Q: Which part of the target does this binder cover?

A: The target is phosphodiesterase 9, the high-affinity cGMP-specific enzyme. The binder, an antibody Fv, sits over a strongly acidic loop running into the start of a helix. Serines and a phenylalanine are scattered among the acids, and an arginine from a neighbouring strand and the chain's first methionine lie close by.

Q: Here are the sequences to work from.
Target: MATKIIYFVVDGKNEQAEFRSDDFSDDLKETFRSAAEAGPHDILKLYNVKGNLVNISPRLPENTPQTRYKLEVVATQCNGTELGVDFSAIEAR
Starting heavy and light chains: VH: EVQLVESGGGLVQPKGSLKLSCAASGFTFKNDIMNWVRQAPGKGLEWVARIVILKKKPVTYYADSVKDRFTISRDDSQSMLYLQMNNLKTEDTAMYYCVRRGFYYWGQGTSVTVSS VL: DIQMTQSPASLSASVGETVTITCRASGNVEDELAWFQQKQGKSPQLLVYNGDGLRDGVPSRFSGSGSGTQYSLKINSLQPEDFGSYYCQHNLSRRKTFGGGTKLEIK

Here is the predicted structure of the unmutated complex.
């Protein structure tokens, strides 16, 4: 399947994201950050309906609005371009 | 039905400026992740820039070869991606591609020639 | 700052042969590696994602393999339409580095 929809909840708000199975995990994480209004270095934790922590990757099983994942965002201190630091170099580590 | 159409390329002198545009359709462009990739004649692919919207602000990333000279920007209401290129050098001569995240969808490119 | 070293830079082969192109990363890219095909005068097209995932519509004679720092693209039973340039790319971080490319030419 070329395109799939993942349903999730973040901060009590129902969300969804479209992505392709050939997207990269980094792109999916960025999509989740955008939906959650998270910073570029905030830690993302994704839980399935059973409460288990799952990996954020394009191989995530499709779900339904009734089986939403729960997205938790753990804030970090070093976010955004406001600091003038190239976080892409830091992230490569 | 996803389409990415670049425009704004042309011939420009060294130290000149040029602004490229990319019109996007067939997907939800707002807040999506977008890139520019270039290819000099007879050379390989070089990633140039990336933009995403986080905390309602653009967060941008650049290749070292273009940092501080190029600016990636977007207008989500018009589904447009831009690349402002300043202080152009002959080494910037290339085909410039607009590319969506995942690198599945590419535009056809717009050609930039920097020459005296 | 992960660099991608792609080899060989060029390769001549006949229709029906099997070829392998390799890509070595300067650090672990955690299977966030793609392969692209570019035909003369065309935009690049994604072939392989996540190291070994084959994009829909790509013939099964293409296969990706590898892990960590070393990845390969194998093309079995080359066809005339397979000649062109091939690029690897890591996508582990926000800086999306490409390999130098491999030009595959008919012998």
């Amino acid at each position: 399947m070329a395109t799939k929809i993942i349903y999730f909840v973040v901060d009590g708000k129902n969300e969804q994201a479209e992505f392709r199975s050939d997207d990269f995990s980094d792109d999916l994480k960025e999509t989740f950050r955008s939906a959650a209004e998270a910073g570029p270095h905030d830690i993302l934790k994704l839980y399935n309906v059973k409460g288990n922590l799952v990996n954020i990757s394009p191989r995530l099983p499709e779900n339904t609005p009734q089986t939403r994942y729960k997205l938790e965002v753990v804030a970090t201190q070093c976010n955004g371009t406001e600091l003038g630091v190239d976080f892409s170099a830091i992230e490569a580590r | 039905e996803v389409q990415l159409v670049e425009s704004g390329g042309g011939l420009v002198q060294p130290k000149g400026s040029l602004k490229l545009s990319c019109a996007a359709s067939g997907f939800t462009f707002k807040n999506d992740i977008m890139n520019w990739v270039r290819q000099a004649p007879g050379k390989g692919l070089e990633w140039v820039a990336r933009i995403v919207i986080l905390k309602k602000k653009p967060v941008t990333y650049y290749a070292d070869s273009v940092k501080d000279r190029f600016t990636i920007s977007r207008d989500d209401s018009q589904s447009m991606l831009y690349l402002q290129m300043n202080n152009l050098k002959t080494e910037d001569t290339a085909m410039y591609y607009c590319v969506r995240r995942g690198f599945y969808y590419w535009g056809q490119g717009t050609s930039v020639t920097v020459s005296s | 700052d992960i660099q991608m070293t792609q080899s060989p830079a060029s390769l001549s082969a006949s229709v029906g042969e099997t070829v392998t192109i390799t890509c070595r990363a300067s650090g672990n890219v955690e299977d966030e590696l793609a392969w692209f095909q570019q035909k003369q005068g065309k935009s690049p097209q994604l072939l392989v994602y996540n190291g070994d995932g084959l994009r829909d519509g790509v013939p099964s004679r293409f296969s990706g393999s590898g892990s960590g720092t070393q990845y390969s693209l194998k093309i079995n039973s080359l066809q005339p339409e397979d000649f062109g340039s091939y690029y690897c790319q890591h996508n582990l971080s926000r800086r999306k580095t490409f390999g130098g490319g491999t030009k595959l030419e008919i012998k």

A: H: and L: mark the binder's chains, and residues are counted straight along each chain, not by an antibody scheme. All the structures here are computed, and every effect reported rests on how a structure prediction model rates the interface, not on a measurement. Whether any of these designs really binds is unknown.

Q: First step: H:Y104D in CDR-H3 with L:R55A in CDR-L2. What would you expect this pair to do to the strength of binding, if anything?

A: Probably strengthen it, so both substitutions are carried into the parent sequence. H:Y104 packs on target R20; H:D104 forms a salt bridge with it instead, though it also sits near the like-charged target D22. L:R55 places a second positive charge near R20, and L:A55 removes it. Better charge pairing around R20 is a likely reason, but the two changes aren't separated.

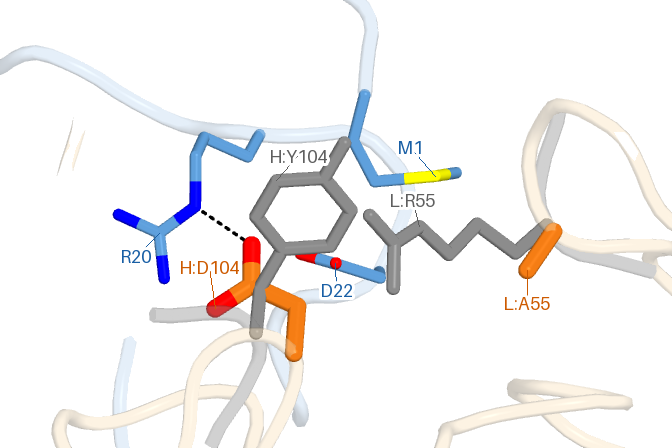
H:Y104D and L:R55A near target M1, R20 and D22, with the old side chains in gray, the new ones in orange and the target's residues in blue. The close-ups each come from a single predicted structure, whose polar contacts are dashed; the text counts only contacts that most of the models share.

Q: Next step: L:L33D in CDR-L1 with L:S93L in CDR-L3. Is this something I'd regret ordering, binding-wise?

A: Not really; predicted binding is about unchanged, and the parent sequence stays as it is. L:L33 only grazes target F24, and L:D33 has no lasting contact. L:S93 lightly touches target D26, while L:L93 packs on A89 instead. Neither position seems to carry much of the interface here.

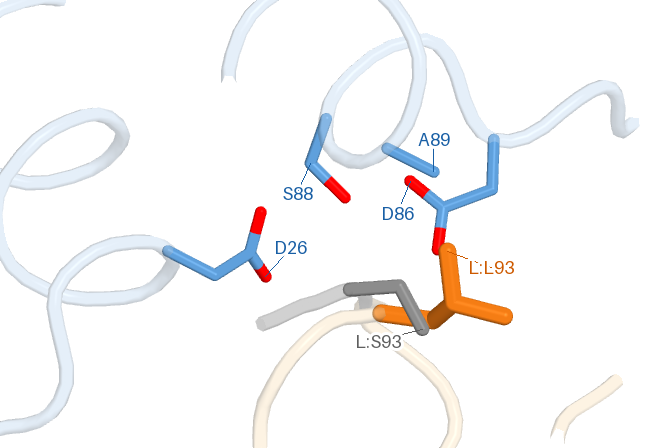
L:S93L near target D26, D86, S88 and A89.

Q: This step takes H:G102S in CDR-H3 with L:N91T and L:K96F, both in CDR-L3. What's the likely effect?

A: Likely a gain in binding, and all three join the parent sequence. H:G102 makes only slight contacts, whereas H:S102 hydrogen-bonds to the backbone of target D22 and packs on D22 and F24. L:T91 packs on F24 as L:N91 does. L:K96 gives up a salt bridge with D27, and L:F96 packs on F24. The modelled pose also shifts, bringing H:R50 and H:F103 onto F24. A fuller hydrophobic and aromatic setting for F24 may outweigh the lost charge pair, though the trio can't be divided.

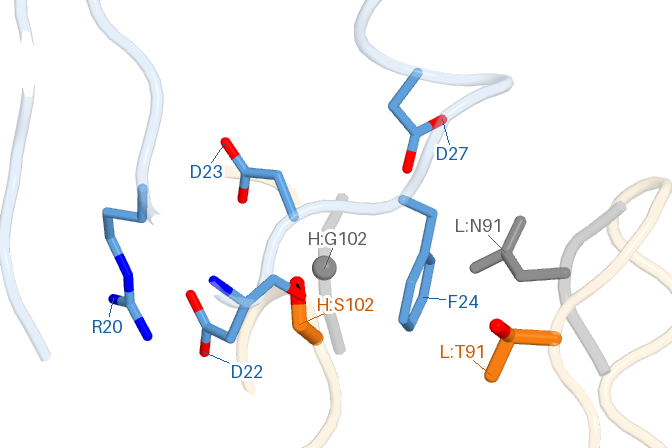
H:G102S and L:N91T near target R20, D22, D23, F24 and D27.

Q: Now H:V52K in CDR-H2 with L:E32N in CDR-L1. Does this step undermine what the parent sequence already does well against the target?

A: No, it is predicted to build on it, and both substitutions are kept. H:V52 scarcely meets target D27, while H:K52 forms salt bridges with D27 and E30. L:N32 keeps the hydrogen bonds that L:E32 makes to the side chain and backbone of S25. The new contacts point to the lysine, whose positive charge suits this acidic patch, but it isn't tested alone.

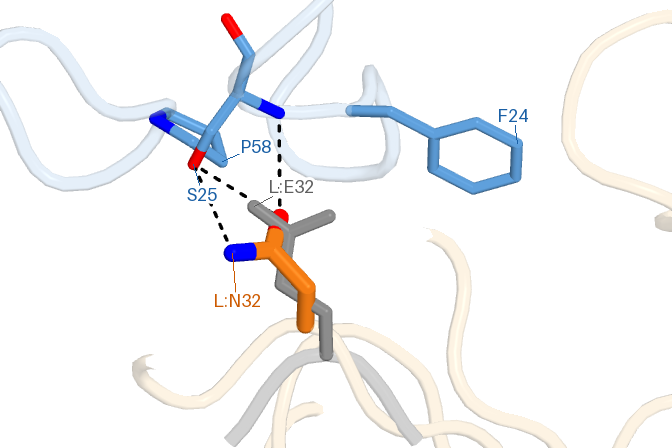
L:E32N near target F24, S25 and P58.

Q: The next step is L:Y49W, in the framework beside CDR-L2, with L:D52G in CDR-L2. What would you expect it to do to the strength of binding?

A: Probably weaken it severely, so the parent sequence stands. L:Y49 packs on target M1, S21 and D22 and hydrogen-bonds to S21; L:D52 holds a salt bridge with R59. With both replaced, the model no longer settles on a reliable placement. Glycine cannot keep the charge pair, but the blame can't be divided between the two.

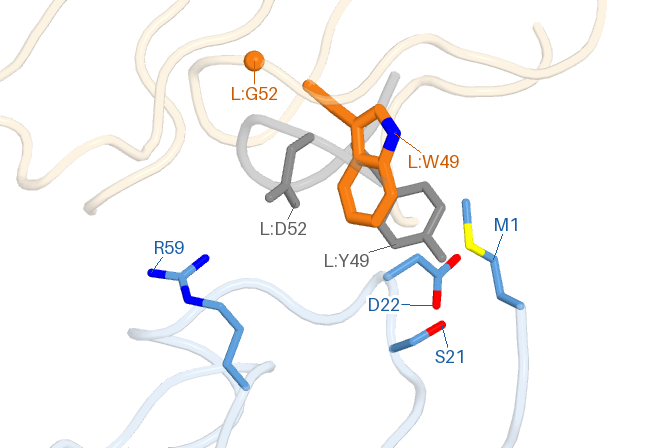
L:Y49W and L:D52G near target M1, S21, D22 and R59.

Q: Consider H:S102G and H:D104E in CDR-H3 with L:S93N in CDR-L3. Would I regret ordering this step?

A: Probably; predicted binding gets worse, and none of the three is adopted. H:S102 hydrogen-bonds to target D22 and packs on D22 and F24, but H:G102 is left with faint contact to R20 and F24. H:E104 keeps the contacts of H:D104, and L:N93 keeps the backbone hydrogen bond to D26. The missing serine side chain is therefore the likeliest cause, though not an isolated one.

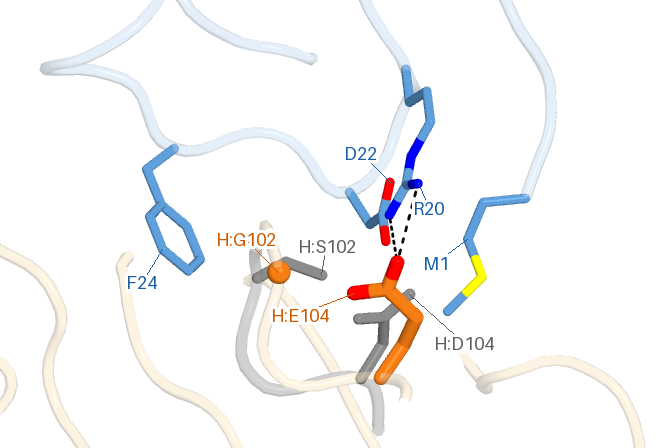
H:D104E and H:S102G near target M1, R20, D22 and F24.

Q: What's the likely effect of H:R50W in CDR-H2 with L:R94N in CDR-L3?

A: Likely a large loss in binding, so the parent sequence is unchanged. H:R50 packs on target F24 and forms a salt bridge with D27; H:W50 finds no lasting contact. L:R94 packs on E30 and pairs with its charge, while L:N94 has only a backbone hydrogen bond to D26. The pose shifts too. Removing two positive charges from an acidic surface probably hurts, in shares that remain unknown.

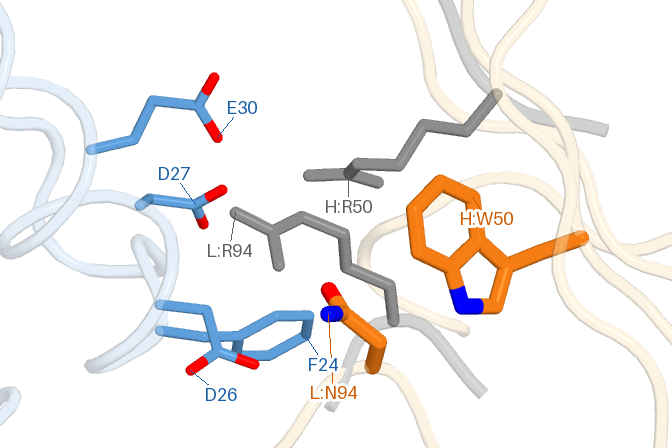
L:R94N and H:R50W near target F24, D26, D27 and E30.

Q: And H:S102W in CDR-H3 with L:Y49F in the light-chain framework: does this step undermine what the parent sequence does well?

A: Yes, badly, by prediction, and neither is kept. H:W102 packs on target R20 and D22 and hydrogen-bonds to D23, but loses the serine's contacts with F24. L:F49 retains the packing of L:Y49 without its hydrogen bond to S21. The pose moves, and H:R50 and H:K52 both lose their salt bridges with D27. Tryptophan's bulk may force that shift, but the pairing leaves this open.

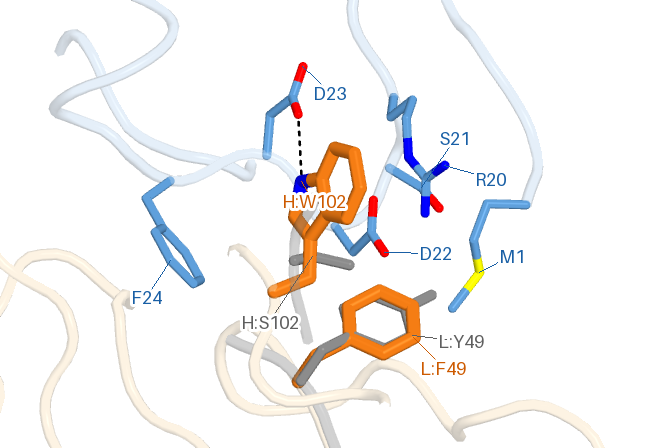
H:S102W and L:Y49F near target M1, R20, S21, D22, D23 and F24.

Q: This step joins H:N31D in CDR-H1, L:G51T in CDR-L2 and L:S93N in CDR-L3. What would you expect it to do to binding strength?

A: Probably nothing much, so the parent sequence remains. Residue H:31 has no lasting target contact as either asparagine or aspartate. L:G51 has none either, and L:T51 just brushes target R59. L:N93 keeps the hydrogen bond that L:S93 makes to D26 through its backbone, which would explain why the side chain matters little.

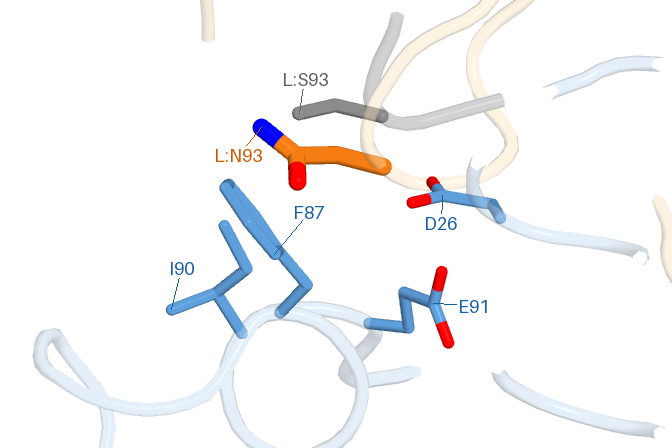
L:S93N near target D26, F87, I90 and E91.

Q: Is L:E30G in CDR-L1, with L:G51T in CDR-L2, something I'd regret ordering?

A: Not really; predicted binding is about the same, and the parent sequence carries on. L:E30 only skims target K29, and L:G30 lets go of it. L:T51 again adds a marginal touch on R59. L:N32 loses its hydrogen bond to the backbone of S25, yet the prediction hardly moves.

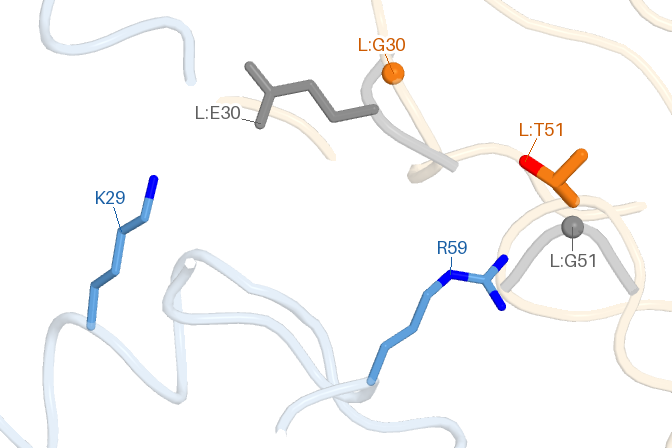
L:G51T and L:E30G near target K29 and R59.

Q: What's the likely effect of L:G51T with L:S93N, without other changes?

A: Likely no real change, and the parent sequence is retained. L:T51 gains no more than a light touch on target R59, and L:N93 preserves the backbone hydrogen bond to D26. The hydrogen bond from L:N32 to the backbone of S25 disappears here as well, again without a clear predicted cost.

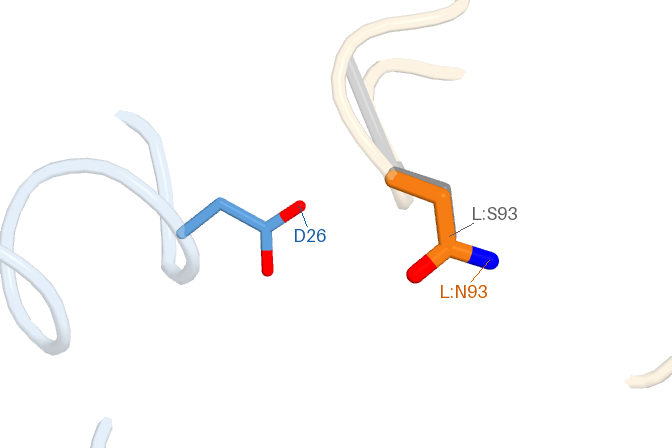
L:S93N near target D26.

Q: Take H:D104S in CDR-H3, L:N32Y in CDR-L1 and L:D56G in CDR-L2. Does this step undermine the parent sequence's strengths?

A: Yes, heavily, according to the model, so all three are dropped. H:D104 has a salt bridge with target R20 and packs on M1. L:N32 hydrogen-bonds to S25, and L:D56 hydrogen-bonds to the backbone of M1 and packs on it. The predicted complex has no dependable arrangement after the changes. Serine and glycine both remove a negative charge, but the three effects can't be untangled.

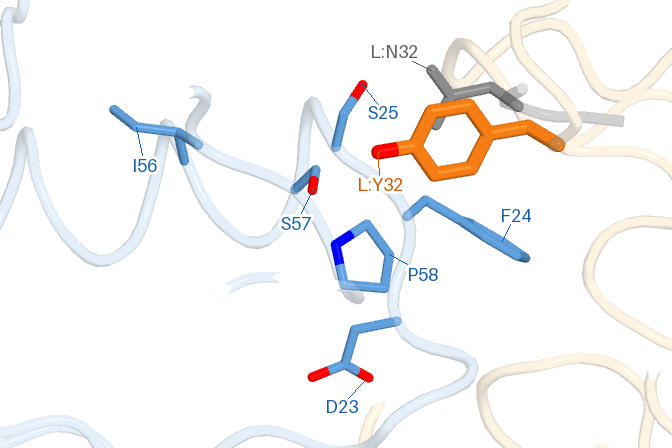
L:N32Y near target D23, F24, S25, I56, S57 and P58.

Q: Next, L:Y49M in the framework with L:D56G in CDR-L2. What would you expect for binding strength?

A: Probably a marked weakening, and the parent sequence holds. L:Y49 loses its packing on target M1, S21 and D22 and its hydrogen bond to S21, because L:M49 makes no lasting contact. L:G56 likewise loses the hold of L:D56 on M1. H:D104 also gives up its salt bridge with R20. Methionine lacks tyrosine's polar, aromatic character, a plausible but unseparated part of the loss.

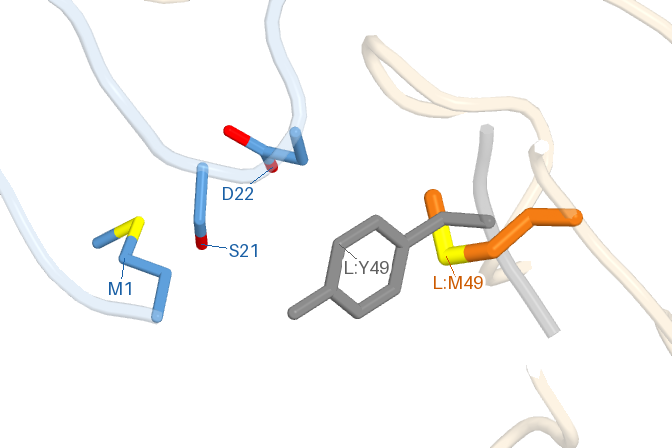
L:Y49M near target M1, S21 and D22.

Q: Would I regret ordering L:L92M with L:F96E, both in CDR-L3?

A: Probably; predicted binding gets far worse, and neither is taken up. L:M92 keeps the same faint touch on target D26 as L:L92. L:F96 packs on F24, whereas L:E96 has no lasting contact. Swapping an aromatic ring for a negative charge beside an acidic surface is the likelier culprit, though the two changes come together.

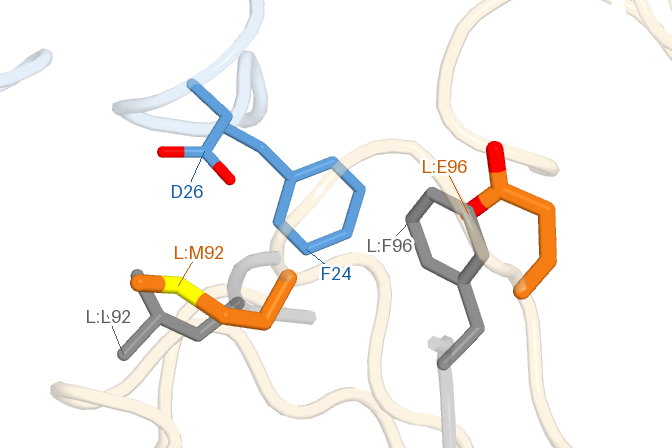
L:L92M and L:F96E near target F24 and D26.

Q: What's the likely effect of H:L54N in CDR-H2 with L:N32R in CDR-L1?

A: Likely a large loss in binding, so the parent sequence is untouched. H:L54 has only a slight contact with target E30, while L:N32 hydrogen-bonds to the side chain and backbone of S25. The model gives no trustworthy placement for the changed pair. The old contacts alone don't explain so large a drop.

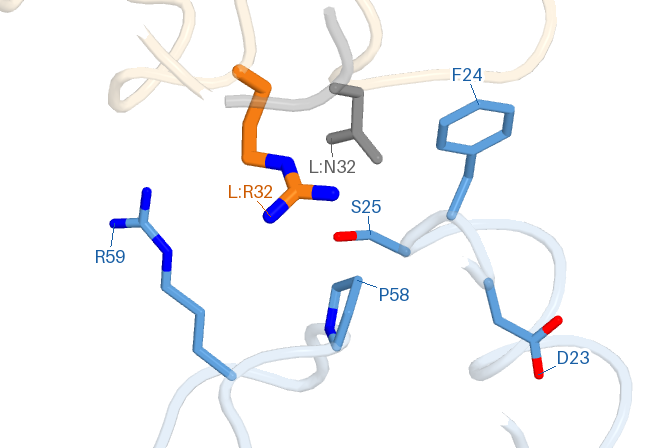
L:N32R near target D23, F24, S25, P58 and R59.

Q: Now H:R50K in CDR-H2 with L:T91L and L:L92I in CDR-L3. Does this step undermine what the parent sequence does well?

A: Yes, strongly, by prediction, and the parent sequence stays. H:K50 keeps the salt bridge with target D27 but not the packing of H:R50 on F24. L:L91 packs on F24 and also D26, while L:I92 loses the slight touch on D26. Contacts with M1 from H:D104 and L:D56 fade too. Charge alone may not be enough at H:50, but the three changes remain entangled.

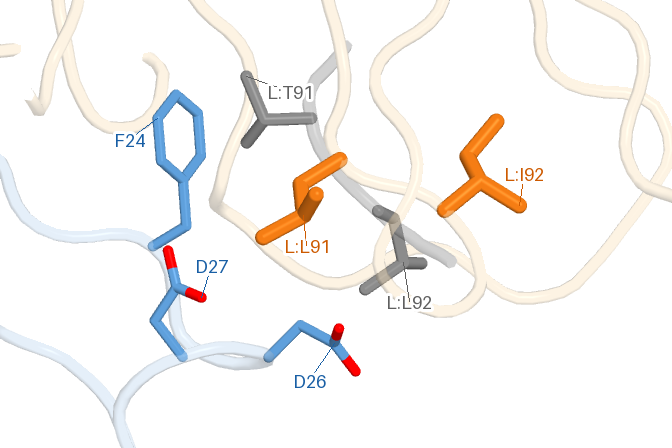
L:T91L and L:L92I near target F24, D26 and D27.

Q: Which sequence stands at the end?

A: The parent sequence from the H:V52K/L:E32N step, which also carries H:Y104D, L:R55A, H:G102S, L:N91T and L:K96F. It is predicted to bind far better than the start, with moderate confidence in its modelled interface.
Final heavy and light chains: VH: EVQLVESGGGLVQPKGSLKLSCAASGFTFKNDIMNWVRQAPGKGLEWVARIKILKKKPVTYYADSVKDRFTISRDDSQSMLYLQMNNLKTEDTAMYYCVRRSFDYWGQGTSVTVSS VL: DIQMTQSPASLSASVGETVTITCRASGNVEDNLAWFQQKQGKSPQLLVYNGDGLADGVPSRFSGSGSGTQYSLKINSLQPEDFGSYYCQHTLSRRFTFGGGTKLEIK

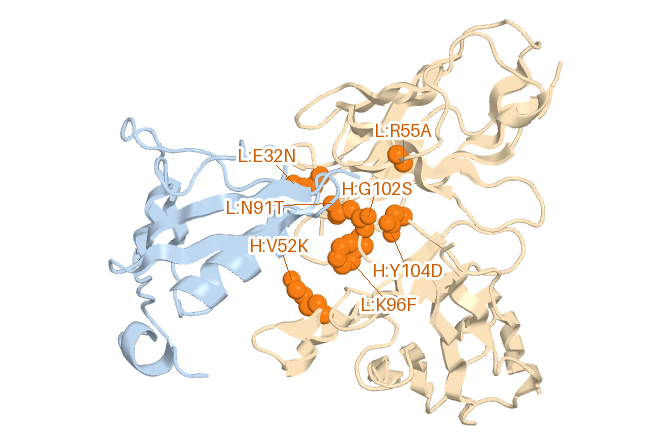
The whole final complex, with the target in pale blue, the binder in pale orange and the side chains that differ from the start as orange spheres.

Q: So what does this target want from a binder?

A: The predictions favor positive charge over the acidic stretch: arginine at H:50 and L:94, and lysine at H:52, facing D27 and E30. Around F24 they favor an aromatic residue at L:96 and a small polar one at H:102, where both glycine and tryptophan appear in weaker designs. An acid at H:104 suits R20. Tyrosine at L:49 looks valuable, since tryptophan, phenylalanine and methionine all feature in large losses, each with a partner change. Aspartates at L:52 and L:56 seem worth keeping for R59 and M1, with the same caution. At L:32, asparagine is the safer choice over tyrosine or arginine.

L:51 and L:93 tolerate the changes tried, as do H:31 and L:30. What to avoid is stripping positive charge from the acidic patch, placing an acid against F24, or adding bulk at H:102. Most of these lessons come from combined substitutions, so single changes would be needed to settle them.